# Reshaping a helical minibinder against a 2OG-Fe(II) oxygenase

Our target is a 2OG-Fe(II) oxygenase, or possibly one domain of it. The site is a largely hydrophobic surface of beta strands and neighbouring loops.

Target sequence: MRKLWHWQDGRQGTGYRIFTMLNSQLLNMDCHLIRYGVGSSIPPHVDPVIEGYGHFRLNIELKAPKKGGELVCEKSLFRWRGINYFRPDLVTHSVTKVEEGVRYVLSIGWKRKLKQ

Our starting minibinder, 85 residues long: GEKEKELKKLKNILIKMFAGLLREAPDESKEIFKILAKRKKRFKRAAKKIKKEVGDSPEVKIILNAFLKALEIVMKELKKKEEKN

Predicted structure:
């Protein structure tokens, strides 16, 4: 279980850390601050969701590292100046290894029932 | 209407949450907040661009507006504390 308002290691164990402010099943929303130090990465992946629902995510890069730590996203709904709005349940996404500096991202996700 | 009332409640919840984040963030993140404060117009422009290029999303609009409001609140609080001390 992910504790709120505490830094915790990322699930993949690849060096990034997460500070969770919201993780609500009632609102179907989560909100995290993510820190990527040197050596941190996230491998290519998709985050599946229960059938009939869509998962939407808005990532705001607060600080970019000097080298590496780049978002790779197969297809964004919108991507502009450190803002990435996408479907993590549909598209492969990853963060390359941070080689120098630190990356901070504010990440807000929500799930909605899709219309038939 | 009822939908507008529910969206306003969500916005208020998000404002409190983002303000809490900004107040509780470690001091090493203070420079990040200064950068964000200078980029308020960028977030407003992003909201407009998303509406034009992708379509309306009440959630995106509310999230970005709530974050900007929380940033404004906390930066005013920090400025007042520095002026008093």
């Amino acid at each position: 279980m992910r504790k709120l308002w505490h830094w915790q290691d990322g699930r993949q164990g690849t060096g990034y850390r997460i500070f969770t402010m919201l993780n609500s099943q009632l609102l179907n929303m989560d909100c995290h601050l993510i820190r990527y130090g040197v050596g941190s990465s996230i491998p290519p992946h998709v985050d599946p969701v229960i059938e009939g629902y869509g998962h939407f995510r808005l990532n705001i890069e607060l600080k970019a590292p000097k080298k590496g730590g780049e978002l790779v996203c197969e297809k964004s709904l919108f991507r502009w100046r450190g803002i990435n709005y996408f479907r993590p349940d549909l598209v492969t996404h990853s963060v390359t290894k941070v080689e120098e500096g630190v990356r901070y991202v504010l990440s807000i996700g929500w799930k909605r029932k899709l219309k038939q | 209407g009822e939908k507008e009332k529910e969206l306003k409640k969500l916005k208020n919840i998000l404002i409190k949450m983002f303000a809490g984040l900004l107040r509780e963030a470690p001091d090493e993140s203070k420079e990040i907040f200064k950068i964000l404060a200078k980029r308020k117009k960028r977030f407003k422009r992003a909201a407009k661009k998303i509406k034009k290029e992708v379509g309306d999303s009440p959630e995106v609009k509310i999230i970005l507006n709530a974050f900007l409001k929380a940033l404004e609140i906390v930066m005013k609080e920090l400025k007042k504390k520095e002026e008093k001390n």

Every structure here is computed, and every outcome comes from scoring a modelled interface, with nothing measured.

Binder helix 1 lies against target Trp5, Met21 and Leu22. Helix 2 runs from target Leu62 to Phe78 and Trp80, and helix 3 covers target Leu58, Ile108 and Trp110. Substitutions are always in the binder, and each round is compared with the current lead, the best design so far.

## Round 1: Glu53 to Leu, Ile63 to Val

With Glu53 to Leu and Ile63 to Val, predicted binding is sharply reduced. Originally, Glu53 touches target Phe78, while Ile63 meets target Met29, Ile108 and Trp110. Valine may underfill that patch, but the variant cannot be placed reliably.

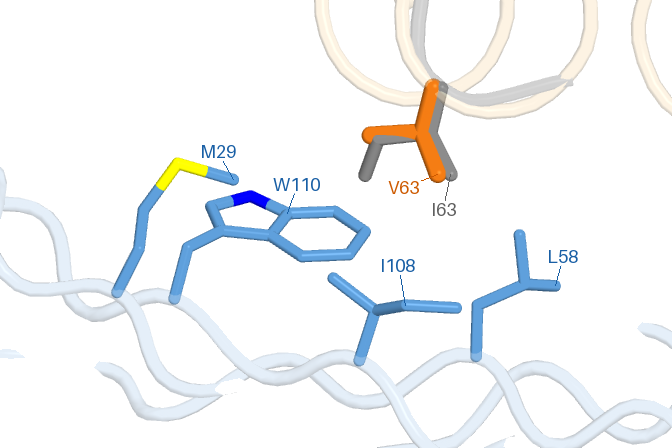
Ile63 to Val overlaid on the earlier pose, with the old side chain gray, the new orange, and target Met29, Ile108 and Trp110 blue. The close-ups each come from a single predicted structure, whose polar contacts are dashed; the description keeps to bonds found in a majority of the models.

## Round 2: Pro26 to Leu, Phe67 to Tyr

Pro26 to Leu with Phe67 to Tyr underperforms badly in silico, leaving the pose uncertain. Pro26 only grazes target Trp7, whereas Phe67 rests on target Leu106, where burying a hydroxyl could be costly.

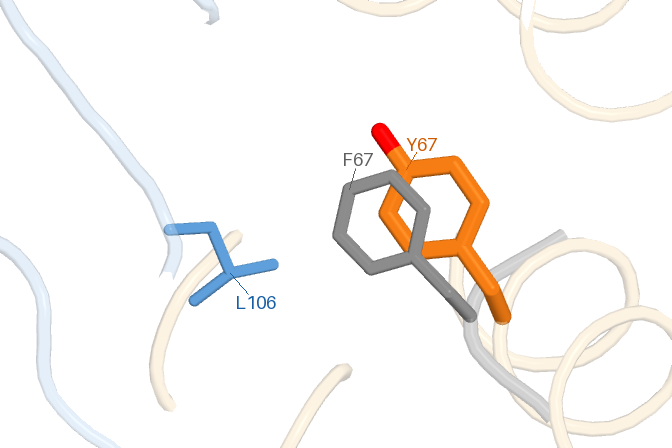
Phe67 to Tyr, overlaid beside target Leu106.

## Round 3: Lys49 to Val, Ile50 to Trp

Lys49 to Val and Ile50 to Trp bring a large predicted loss. The original helix 2 pair covers target Phe78, Trp80 and Tyr85. Tryptophan may crowd these rings, though we have no dependable pose to check.

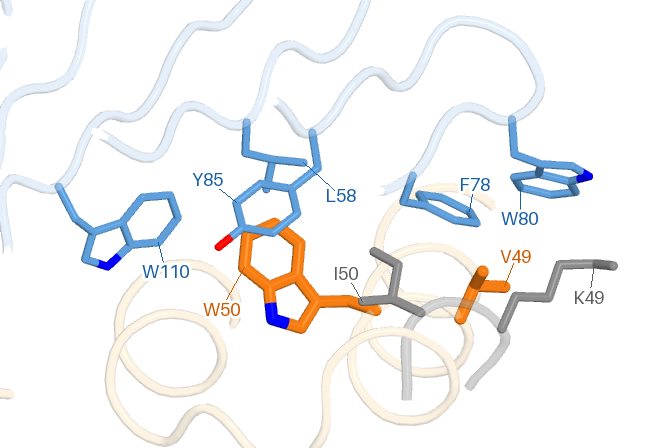
Lys49 to Val and Ile50 to Trp near target Phe78, Trp80 and Tyr85.

## Round 4: Ala46 to Gln, Val60 to Phe

Ala46 to Gln plus Val60 to Phe is far inferior by the score, with no convincing complex. Ala46 sits against target Trp80, and Val60 against target Tyr85 and Trp110. Perhaps larger side chains lack room.

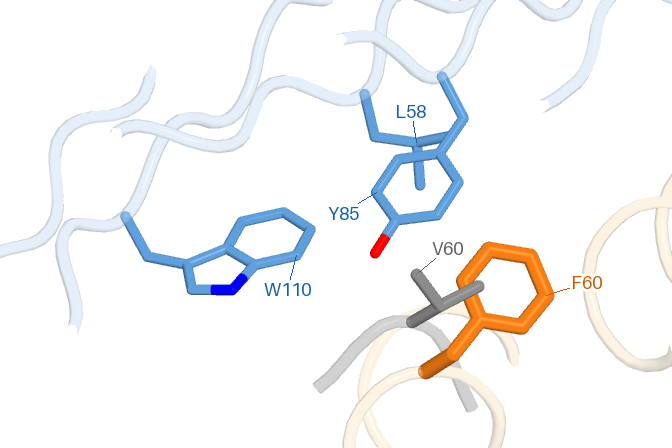
Val60 to Phe, overlaid near target Tyr85 and Trp110.

## Round 5: Ile32 to Val, Ser57 to Thr

Ile32 to Val and Ser57 to Thr reduce predicted binding. The shorter valine keeps target Leu62 but loses Lys63 and Tyr104, which may explain the drop. Binder loop position 57 only brushes the target either way.

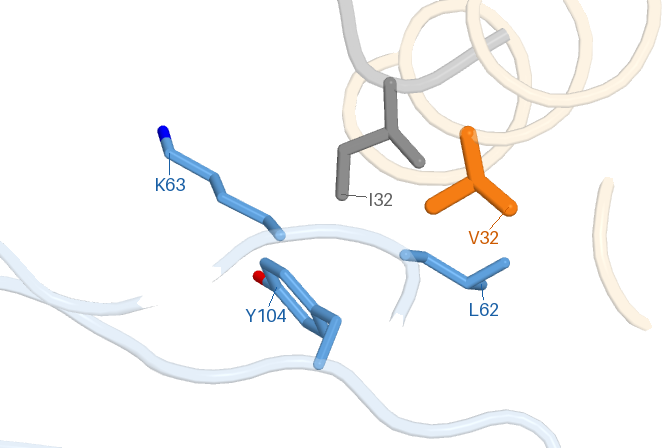
Ile32 to Val beside target Leu62, Lys63 and Tyr104.

## Round 6: Val54 to Asn, Glu59 to Thr

Val54 to Asn with Glu59 to Thr outperforms the start in silico and becomes the current lead. Where valine touches target Leu77 and Phe78, asparagine gives up Phe78 and hydrogen-bonds to the Leu77 backbone. An amide plausibly suits this accessible stretch of strand. On helix 3, Thr59 stays against target Trp110 but loses the salt bridge to target Arg112. We cannot credit either substitution alone.

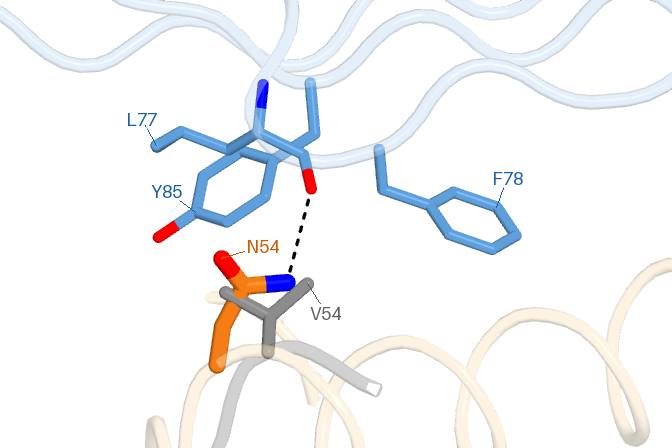
Val54 to Asn beside target Leu77, Phe78 and Tyr85.

## Round 7: Met17 to Leu, Ile63 to Met

Met17 to Leu and Ile63 to Met give a steep predicted loss. Position 17 trades target Leu33 for Trp5, Leu22 and Cys31, and position 63 trades target Leu58 for Met29. Binder Ile13 and Lys16 both leave target Trp5, suggesting that helix 1 sits less well.

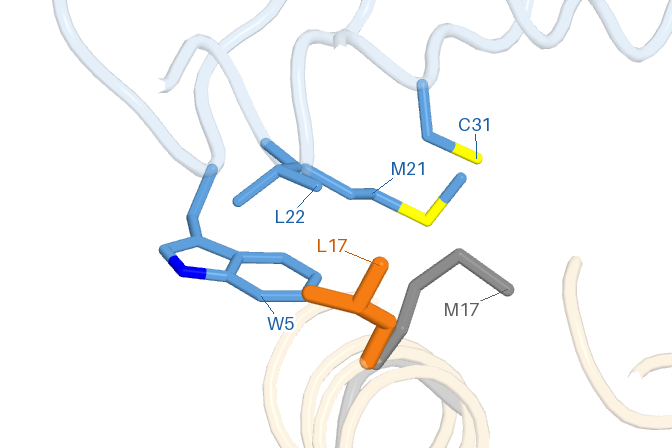
Met17 to Leu, overlaid near target Trp5, Met21, Leu22 and Cys31.

## Round 8: Glu24 to Phe, Ile50 to Phe

After Glu24 to Phe and Ile50 to Phe, predicted binding is greatly reduced and the pose is unresolved. Phenylalanine cannot reproduce Glu24's hydrogen bond to target Trp7, and may fit target Phe78 and Tyr85 less well than Ile50 does.

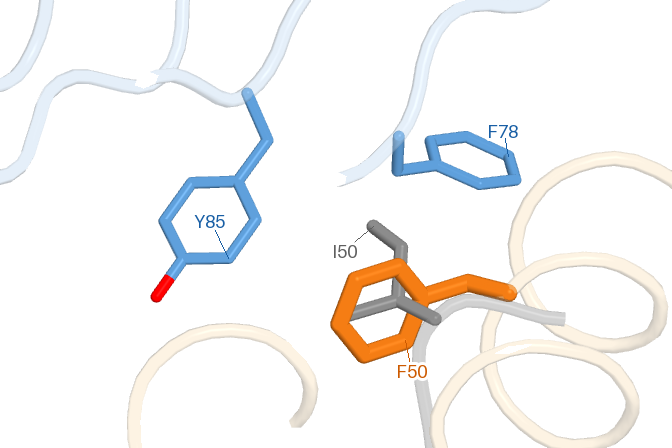
Ile50 to Phe beside target Phe78 and Tyr85.

## Round 9: Lys16 to Ala, Asn54 to Leu

Lys16 to Ala with Asn54 to Leu is much inferior by the score. Alanine still reaches target Trp5. Leucine touches target Leu77 and Tyr85 but forfeits the backbone hydrogen bond, and binder Ile50 loses Tyr85. That fits a useful role for the amide without proving it.

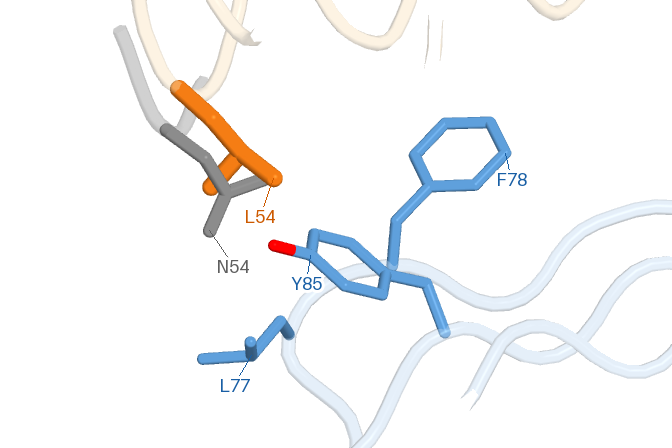
Asn54 to Leu near target Leu77, Phe78 and Tyr85.

## Round 10: Ile32 to Leu, Arg45 to Lys

With Ile32 to Leu and Arg45 to Lys, predicted binding is improved, and both helix 2 substitutions join the current lead. Lys45 keeps target Trp80 without arginine's close approach to target Arg81, possibly easing charge repulsion. Leu32 retains target Lys63 but loses Leu62 and Tyr104, and binder Glu24 loses its bond to target Trp7. Those losses do not explain the gain.

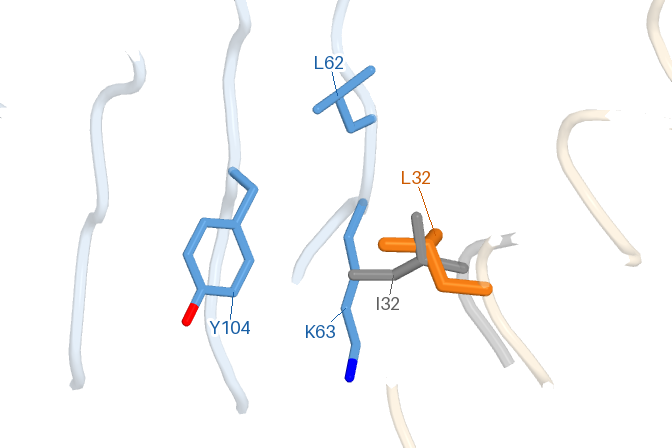
Ile32 to Leu near target Leu62, Lys63 and Tyr104.

## Round 11: Leu10 to Gln, Met17 to Leu

Leu10 to Gln plus Met17 to Leu underperforms heavily in silico and finds no trustworthy placement. In the current lead, Leu10 meets target Cys31 and Ile108, and Met17 meets target Met21 and Leu33. Polar glutamine probably suits this oily surface poorly.

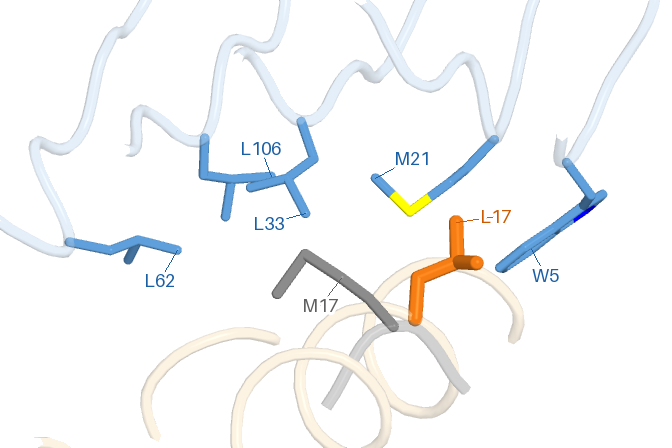
Met17 to Leu, overlaid near target Trp5, Met21 and Leu33.

## Round 12: Ile35 to Thr, Ile50 to Phe

Ile35 to Thr and Ile50 to Phe produce a large predicted loss. Thr35 gains target Lys63, and Phe50 keeps target Phe78 and Tyr85. However, binder Arg42 and Ala46 lose target Trp80 and Phe78 respectively, so the larger ring may disturb helix 2.

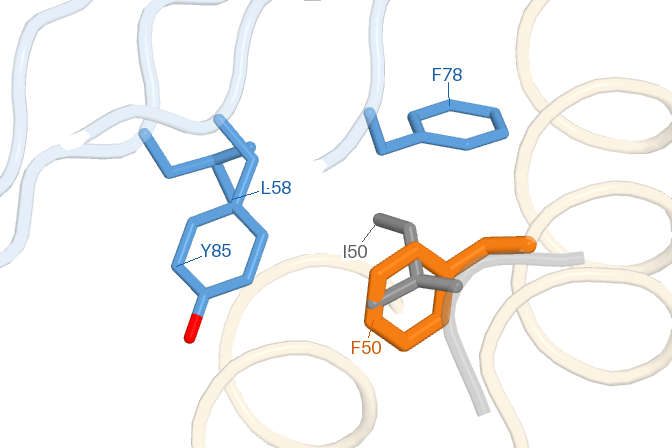
Ile50 to Phe among target Leu58, Phe78 and Tyr85.

## Round 13: Leu36 to Ile, Ile50 to Phe

Pair Leu36 to Ile with Ile50 to Phe, and the design is far inferior by the score, its pose uncertain. Different branching could disturb Leu36's contact with target Leu62, but the recurring suspect is Phe50.

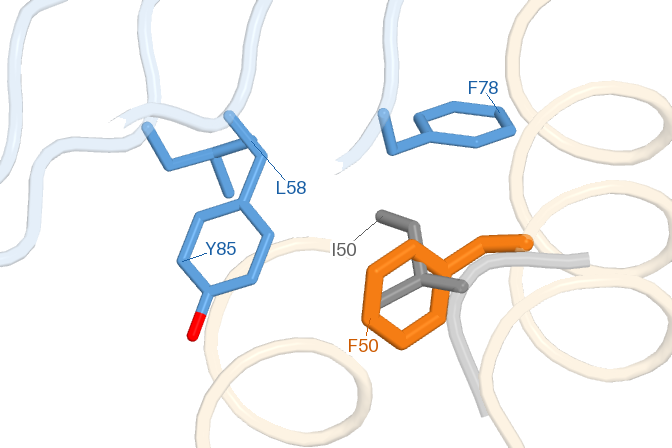
Ile50 to Phe with target Leu58, Phe78 and Tyr85.

## Round 14: Arg42 to Gln, Ile63 to Asp

Arg42 to Gln and Ile63 to Asp sharply reduce predicted binding, leaving no reliable complex. Despite their like charges, binder Arg42 hydrogen-bonds to the backbone of target Arg81. Aspartate, meanwhile, would likely bury a charge against target Leu58, Ile108 and Trp110.

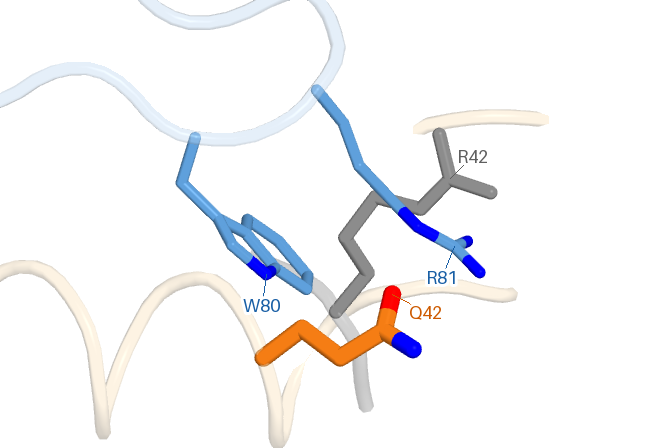
Arg42 to Gln beside target Trp80 and Arg81.

## Round 15: Ile13 to Met, Ile63 to Ala

Ile13 to Met with Ile63 to Ala greatly underperforms in silico, and its placement is doubtful. Ile13 nestles against target Trp5, Met21 and Leu22. Methionine may fit there less neatly, while alanine could leave a cavity beneath helix 3.

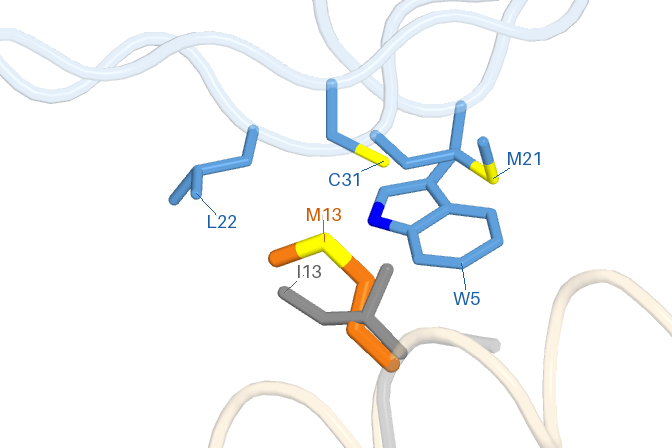
Ile13 to Met, overlaid near target Trp5, Met21 and Leu22.

## Round 16: Ile50 to Phe, Ile63 to Thr

For Ile50 to Phe and Ile63 to Thr, the predicted loss is large, with no credible pose. Threonine would bring a hydroxyl to the hydrophobic patch around target Ile108, but we cannot separate its effect from that of Phe50.

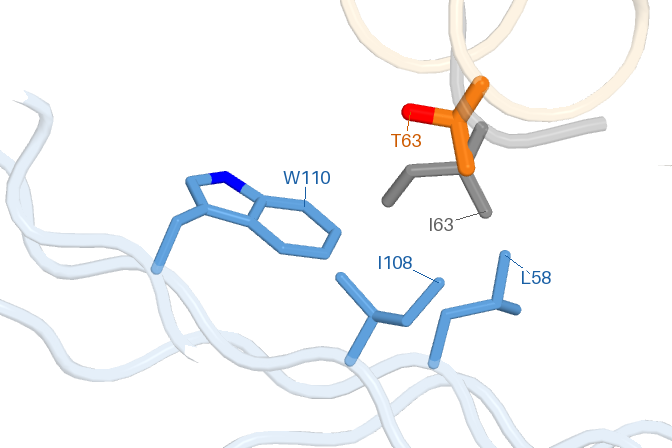
Ile63 to Thr, overlaid near target Leu58, Ile108 and Trp110.

## Round 17: Met17 to Ile, Asn54 to Arg

Met17 to Ile plus Asn54 to Arg proves much inferior by the score. The binder shifts, and position 17 exchanges target Leu33 for Leu22 and Cys31. Arg54 bonds through its backbone to target Tyr85, but the bond to target Leu77 disappears. Either lost contact could matter.

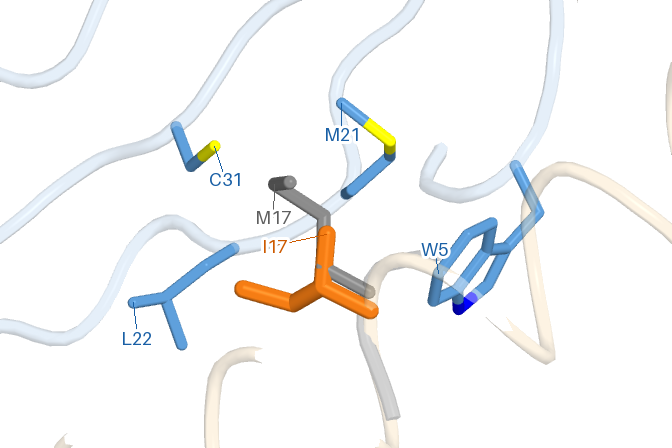
Met17 to Ile, overlaid near target Met21, Leu22 and Cys31.

## Round 18: Leu10 to Tyr, Leu14 to Glu

With Leu10 to Tyr and Leu14 to Glu, predicted binding is severely reduced. In a shifted pose, Tyr10 leaves target Cys31 and Ile108 for Leu22, Ser24, Leu27 and the Asn23 backbone. Glu14 loses target Leu106 and finds no steady partner. Helix 1 appears to lose its hydrophobic footing.

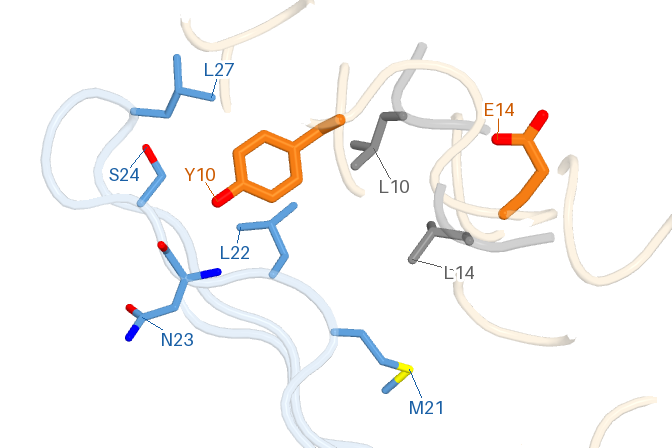
Leu10 to Tyr and Leu14 to Glu, overlaid near target Leu22, Asn23, Ser24 and Leu27.

## Round 19: Leu10 to Asp, Lys45 to Trp

Leu10 to Asp with Lys45 to Trp underperforms by a wide margin in silico. As the pose moves, Trp45 spreads over target Phe78, Trp80 and Ile83. But Asp10 makes no lasting contact, and binder Ile13 and Leu14 lose packing, probably outweighing the added aromatic contact.

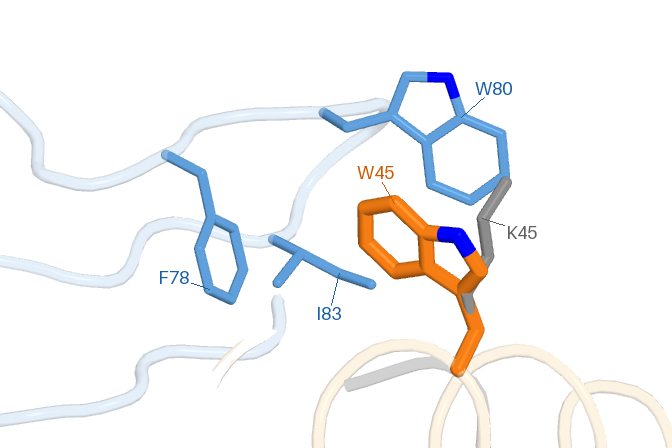
Lys45 to Trp, overlaid near target Phe78, Trp80 and Ile83.

## The final design and what this target wants

The best design comes from round 10 and is far superior to the start by the score. It carries Ile32 to Leu, Arg45 to Lys, Val54 to Asn and Glu59 to Thr.

Final sequence: GEKEKELKKLKNILIKMFAGLLREAPDESKELFKILAKRKKRFKKAAKKIKKENGDSPTVKIILNAFLKALEIVMKELKKKEEKN

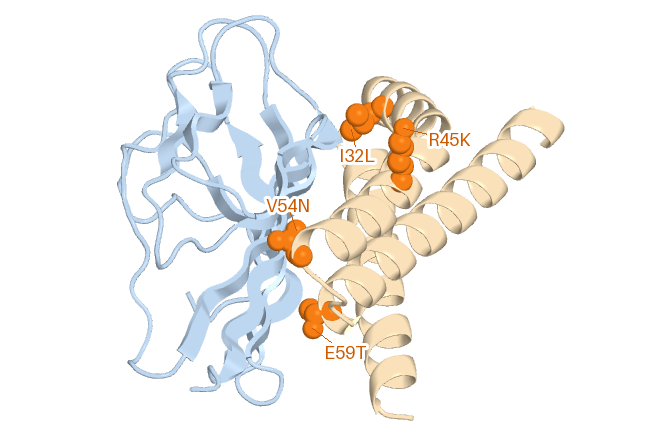
The final complex, with the target pale blue, the binder pale orange and substituted side chains as orange spheres.

So what do the predictions favor? Substitutions come in pairs throughout, so lessons about single positions remain inferences. The core is closely fitted and hydrophobic: binder Leu10, Ile13, Leu14 and Met17 on helix 1, Phe43, small Ala46 and Ile50 on helix 2, and Val60, Ile63 and Phe67 on helix 3.

Around that core, they favor well-placed polar groups. Binder Asn54 and Arg42 bond to the target backbone at Leu77 and Arg81, and Thr59 bonds to target Arg112 in the final model. Binder Lys45 covers target Trp80 while staying clear of Arg81.

They argue against polar or charged residues at binder positions 10, 14 and 63, aromatic rings at 50 and 60, and even conservative replacements for Met17 or Ile63. On this modelled surface, a hydrophobic side chain also needs a matching shape.